# Side-chain swaps in a minibinder against a DUF3750 domain-containing protein

The chosen site on this DUF3750 domain-containing protein mixes large aromatic side chains with charged groups and exposed backbone, much of it on loops. A binder must cover the rings without leaving polar groups buried and unpaired. Here a 69-residue helical minibinder is altered one swap at a time, and each candidate is compared with the running best. All structures and outcomes are computed, and none has been tested by experiment.

Target sequence: MKNPILVLLLVMLVSGCANNNWRTASREPAGIASSPVEDSRAVIEIYAADAFSWRGWFAVHPWMAIKAVNAKEYTVYEVIGWRVKRGLPALRQYTTVTPDRYWYGSKPELLLSIKGEKAELLIPKINAAIARYPWADEYSVFPGPNSNTFLAWIGQQVPELGLELPFSAIGSGYAN

Starting binder: MRYYSYAELKAMPPEALFRLANRSSEAELQNMLAAIRRRLDETGGRDADARELYRVVENLAFIMYGPPQ

The two are predicted to dock like this:
């Protein structure tokens, strides 16, 4: 940049969720997901938050949120690498009323949202695909399996979702 | 423990850097960050390639090892 002070400020800003402020990085809801109290419909949603991009490759952290008709919470499915380092399965399941939280400072983007009758029909297929996910206990940044591998697997198992990741998403090709 | 200079890290094709990160301990990733940080310090933060590489390696470390316990 033009000025060392400005460049240092920009480095801090560009570093986003990637610096050592993980304890204070935002985990607040982004205001995207409908409240289960206000919306009783079945919902399938896929979120992703940017981790980085570099030289034509990109890493996002995706997760899937599913809510059955009249459910009081979403069930979130997420693949997390550091869980394996801690002796836990990479694939995590938890429930929340706010599935759309910032991922350590990165705002989630809604990649897919299906509600109502179509979601009702597809949820059993998605649950079956998740149950047979081959790499629930494994994690590797490259070539995979990673969180993008999980999302790619779901898209392959349930083509009705119309979900595709580009090859440059790190780990998406591992599911092929 | 293998040590990498900034120049070595910068020269890696993306696939090689990703494979390196995947096989690296947390301490080894921190050593890589320190090497890139030295480049940033030497250039007053003005080296855009070093800033970008730092962000990439920092994110790889977070993805693999998570927030501090």
């Amino acid at each position: 940049m033009k000025n060392p002070i400005l460049v240092l400020l920009l480095v801090m800003l560009v570093s986003g969720c990637a610096n050592n402020n993980w304890r204070t990085a935002s985990r607040e809801p982004a205001g995207i997901a409908s409240s289960p109290v206000e919306d009783s419909r079945a919902v399938i949603e896929i979120y992703a938050a940017d981790a980085f991009s570099w030289r034509g490759w990109f890493a996002v952290h995706p997760w899937m949120a599913i809510k059955a008709v009249n459910a009081k919470e979403y069930t979130v499915y997420e693949v997390i690498g550091w869980r394996v380092k801690r002796g836990l399965p990479a694939l995590r399941q938890y429930t929340t009323v706010t599935p759309d939280r910032y991922w350590y400072g990165s705002k989630p983007e809604l990649l897919l949202s299906i509600k109502g009758e179509k979601a009702e029909l597809l949820i059993p297929k998605i649950n079956a695909a998740i149950a047979r996910y081959p790499w629930a206990d494994e994690y590797s940044v490259f070539p995979g399996p990673n969180s993008n591998t999980f999302l790619a697997w779901i898209g392959q198992q349930v083509p009705e979702l119309g979900l595709e990741l580009p090859f440059s998403a790190i780990g998406s090709g591992y599911a092929n | 423990m293998r040590y990498y200079s900034y120049a070595e890290l910068k020269a890696m094709p993306p696939e090689a850097l990703f494979r390196l990160a995947n096989r690296s301990s947390e301490a080894e990733l921190q050593n890589m960050l320190a090497a890139i940080r030295r480049r940033l310090d030497e250039t007053g933060g003005r080296d855009a390639d070093a800033r970008e590489l730092y962000r990439v390696v920092e994110n790889l470390a977070f993805i693999m090892y998570g927030p501090p316990q």

## M12->L

The binder's M12 lies in a loop and only grazes target W54. With leucine there, predicted binding is unchanged. L12 brushes target W54 and R55, and binder P68 picks up target R23. The position is probably too peripheral for this exchange to matter, and the starting design remains the running best.

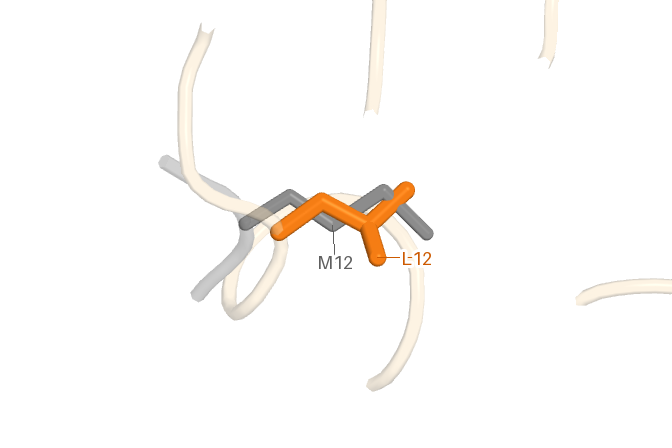
M12->L, with no target residue near enough to draw; in the close-ups, old side chains are gray, new ones orange and target residues blue. Dashes in these pictures mark polar contacts in a single prediction; the text counts only contacts that most of the models share.

## R19->I

In binder helix 2, R19 rests against target F142. Isoleucine is predicted to be tolerated, without benefit, and is not kept. It retains the F142 contact, suggesting that the ring needs no positive charge here. Binder P68 again reaches target R23, and binder I63 gains a backbone hydrogen bond with target W82.

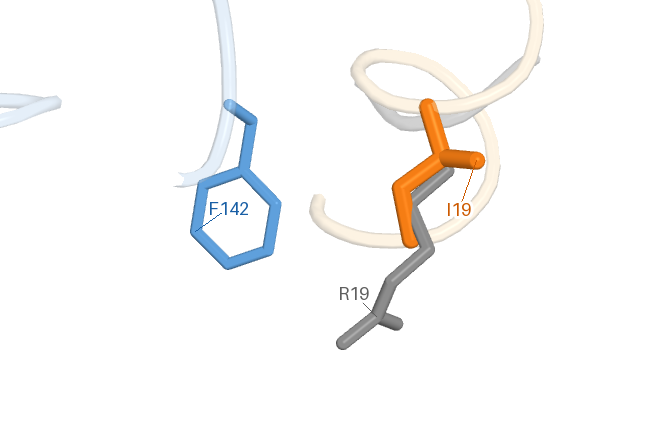
R19->I beside target F142.

## N22->R

Binder N22, also in helix 2, lies against target S140 and hydrogen-bonds to it and to the backbone of V141. Predicted affinity is far lower with arginine, so asparagine stays. The candidate yields no reliable bound structure to inspect, but a long, charged side chain probably cannot reproduce the short amide's close polar fit.

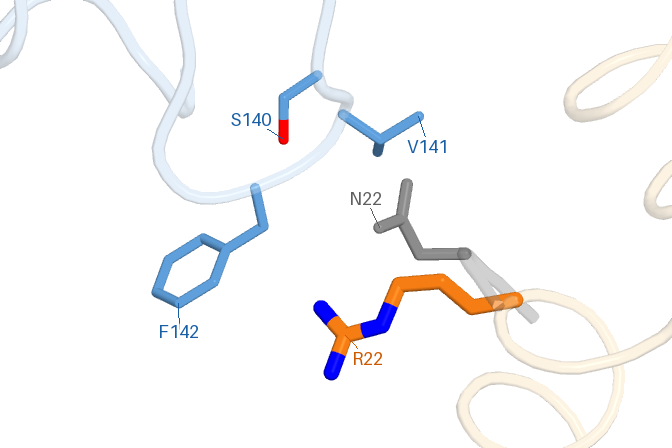
N22->R with target S140, V141 and F142.

## L53->I

L53, in binder helix 4, helps cover target W54. Swapping it for isoleucine leaves predicted binding essentially unchanged. I53 touches the same ring, which seems to accept either branching pattern. Leucine is retained.

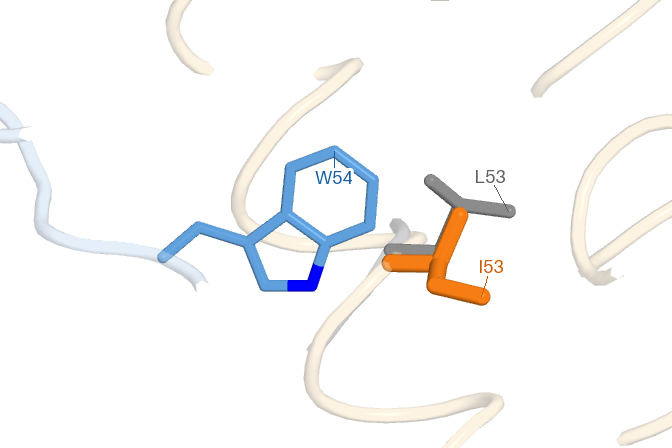
L53->I against target W54.

## E58->Q

Binder E58, in helix 4, contacts target A18 and N19 and hydrogen-bonds to the N19 backbone. Glutamine is predicted to be tolerated, with no gain, and is not adopted. Q58 has no persistent partner, and binder P67 loses target Y104, so these contacts appear to contribute little.

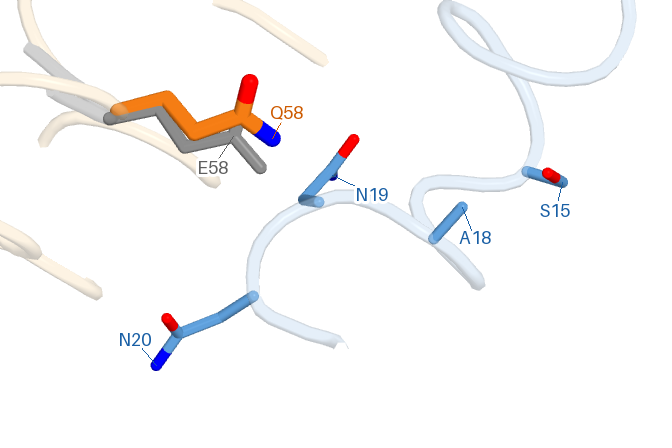
E58->Q near target S15, A18, N19 and N20.

## A21->G

A21 sits in binder helix 2 and makes no sustained contact with the target. Its swap to glycine is expected to enhance affinity, and this candidate becomes the running best.

G21 has no steady target contact either, but helix 4 gains elsewhere: binder E58 meets target W22, binder L60 meets target V141, and binder I63 forms the backbone hydrogen bond with target W82. Although glycine usually destabilizes helices, removing the methyl group may let these helices settle differently. The hydrogen bond alone is an unlikely explanation, since it also appears with R19->I.

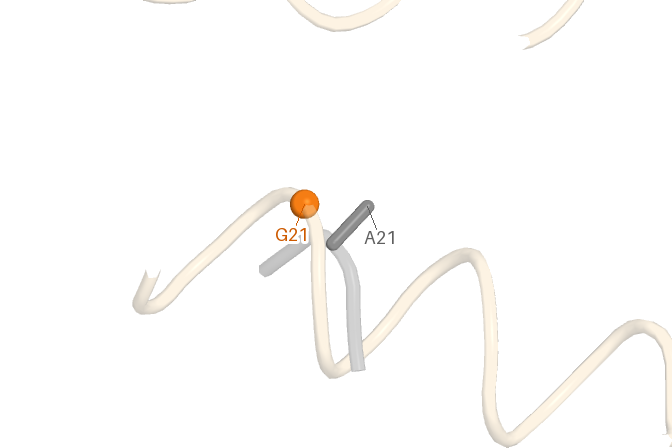
A21->G, with no target residue close enough to be shown.

## K10->W

From binder helix 1, K10 makes a backbone hydrogen bond to target R55. With tryptophan, predicted binding is unchanged, and lysine stays. W10 preserves the bond and leans on target W54 and R55, while binder I63 touches target F52. The contacts do not explain why this extra packing brings no advantage.

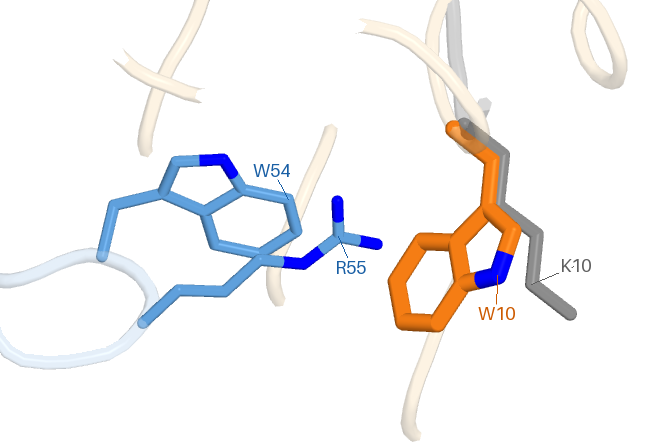
K10->W with target W54 and R55, the old binder superimposed on the new pose.

## E15->L

Binder E15, in helix 2, lies against target W57 and F142. Leucine is predicted to be tolerated but no better, and is not carried forward. L15 touches both rings, and binder I63 again meets target F52. Glutamate's methylene groups may already supply the packing needed here.

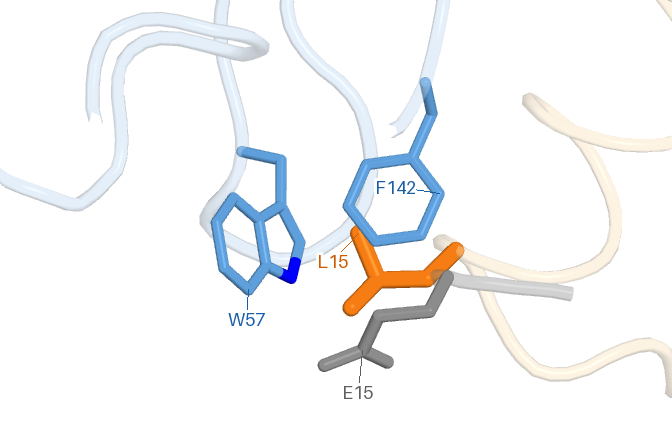
E15->L beside target W57 and F142.

## M64->W

Near the end of binder helix 4, M64 contacts target Y139 and V141. Predicted affinity is higher with tryptophan, making this the running best.

W64 keeps Y139 and trades V141 for target K85 and S140. Binder F18 and I63 now pack against V141, while binder Q69 leaves target R86. The broad indole probably spans the space between the target's K85 helix and Y139 loop better than a slender methionine can.

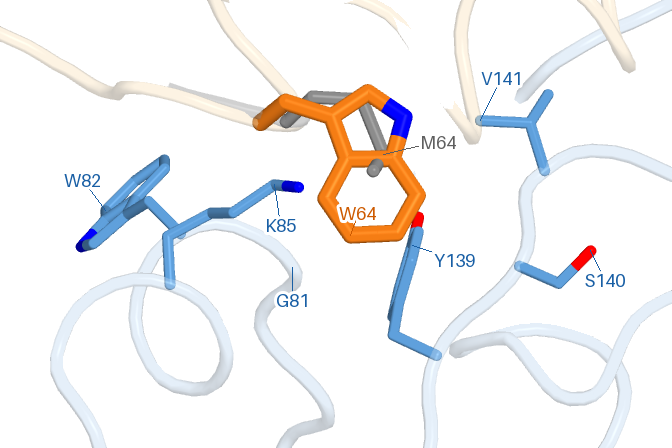
M64->W among target G81, W82, K85, Y139, S140 and V141.

## Y65->W

The next binder residue, Y65, rests on target K85 and makes a backbone hydrogen bond to target R86. Tryptophan here is predicted to be severely damaging and is rejected. No dependable pose emerges, so the cause is uncertain. The larger ring system may not fit beside K85 without displacing the backbone from R86.

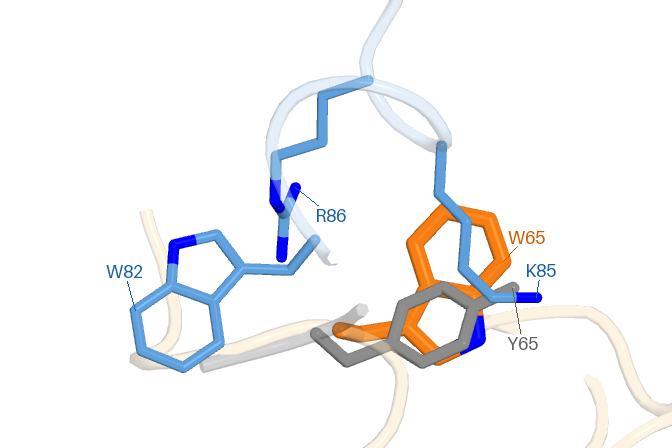
Y65->W with target W82, K85 and R86.

## F62->Y

Binder F62, in helix 4, nestles among target W22, W82, W103 and Y104. Tyrosine is expected to reduce affinity, so phenylalanine stays.

Y62 loses W82, and binder P67 loses target Y104, although binder R55 gains a hydrogen bond to the backbone of target A51. The added hydroxyl probably fits poorly in this aromatic pocket, shifting the ring or being buried without a partner.

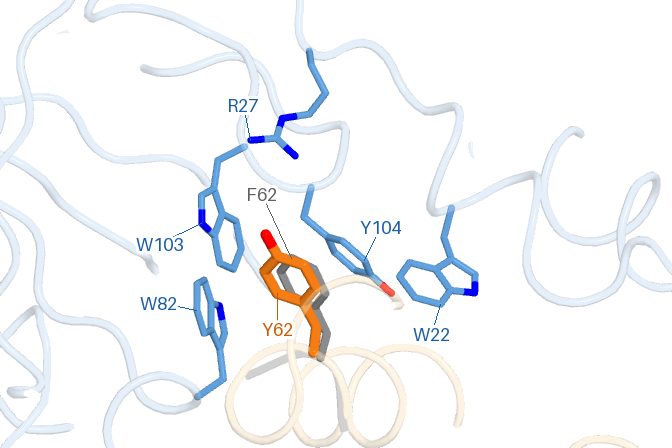
F62->Y among target W22, R27, W82, W103 and Y104.

## N59->M

N59, in binder helix 4, touches target W22 and F52. With methionine, predicted binding is improved, and the candidate takes over as the running best.

M59 contacts only F52. Nearby, binder R55 forms a salt bridge with target D50 and packs against F52. Binder W64 also reaches target V141, while binder F18 leaves F52. A flexible, nonpolar side chain plausibly suits the phenyl ring better than an amide, and the salt bridge may contribute too.

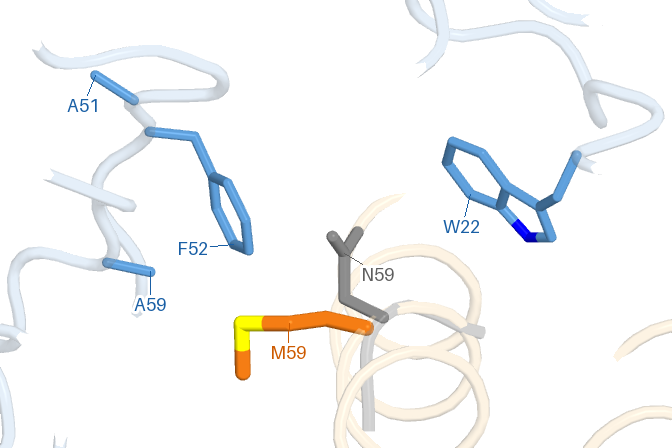
N59->M with target W22, A51, F52 and A59.

## E15->W

Binder E15, still against target W57 and F142, is now swapped for tryptophan. Predicted affinity stays about the same, and glutamate is retained. W15 touches the same rings, while binder W64 loses target V141. Acidic, aliphatic and aromatic residues all fare alike here, suggesting an undemanding position.

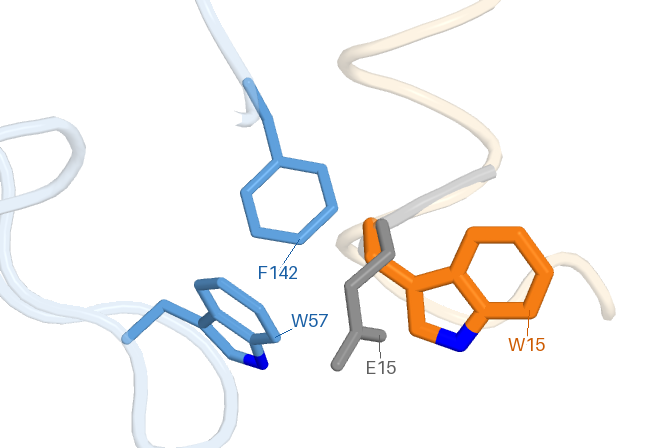
E15->W beside target W57 and F142.

## P68->R

In the binder's C-terminal loop, P68 rests against target R23. Predicted binding is reduced with arginine, and the swap is discarded.

R68 finds no stable partner, and binder R55 loses target D50 and F52. New contacts from binder F18 to target F52, and from binder M59 to target A51 and W103, apparently do not compensate. Arginine may both loosen the tail and repel R23.

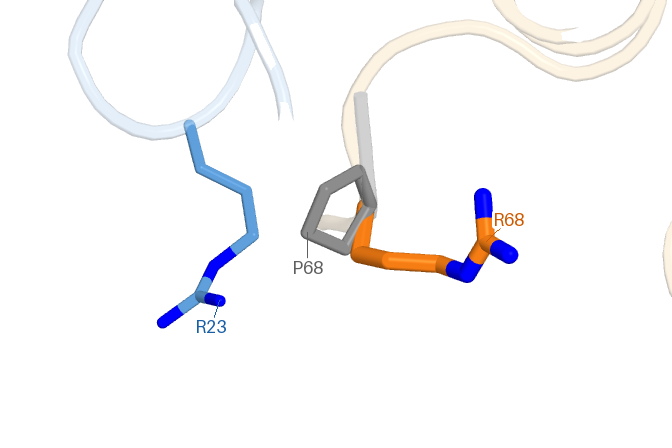
P68->R near target R23.

## P67->E

Binder P67, in the same loop, packs against target W82 and Y104 and makes a backbone hydrogen bond to target R86. Glutamate is predicted to be damaging, so proline stays.

E67 keeps W82 and forms a salt bridge with R86, but loses Y104 and the backbone bond. Binder F18 and M59 gain the same contacts as with P68->R. Meanwhile, binder Y65 loses its backbone bond to R86, binder R55 loses target D50, and binder W64 loses target V141. Proline's rigidity probably organizes the tail in a way that an added charge pair cannot replace.

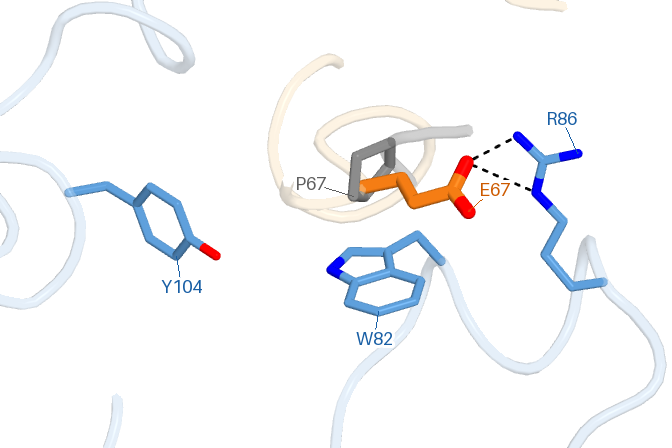
P67->E with target W82, R86 and Y104.

## The final design

The overall best carries A21->G, M64->W and N59->M. Its predicted affinity is far higher than that of the starting design, and its interface is modelled with confidence.

Final binder: MRYYSYAELKAMPPEALFRLGNRSSEAELQNMLAAIRRRLDETGGRDADARELYRVVEMLAFIWYGPPQ

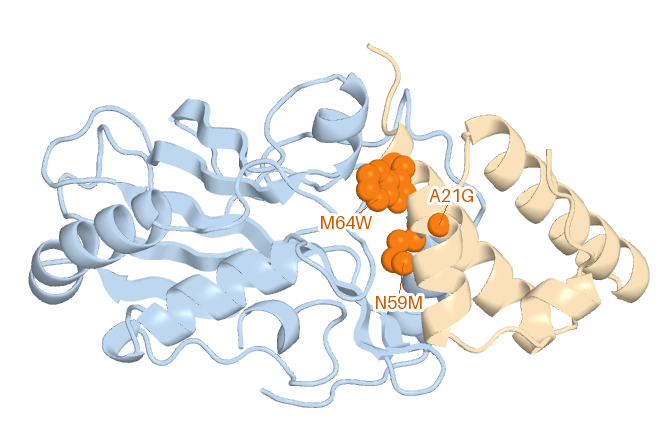
The final complex, with the target pale blue, the binder pale orange and the side chains that differ from the start as orange spheres.

## What the target wants from a binder

The predictions favor nonpolar packing matched to each site: phenylalanine at binder position 62 in the aromatic pocket, methionine at 59 against target F52, and tryptophan at 64 between target K85 and Y139. Binder P14, L17, F18 and V56 cover the patch around target W54, although they are not varied here. Glycine is preferred to alanine at 21, apparently for indirect reasons.

The favored polar contacts come from a short amide at binder position 22, facing target S140 and the adjoining backbone, and from a tail whose backbone engages target R86, with tyrosine at 65 and prolines at 67 and 68. The salt bridge from binder R55 to target D50 may also help.

The swaps to avoid, according to the predictions, are above all arginine at 22 and tryptophan at 65, followed by a hydroxyl on the ring at 62 and the charged replacements tried for the tail prolines. Binder positions 10, 12, 15, 19, 53 and 58 accept the swaps tested but offer no predicted gain.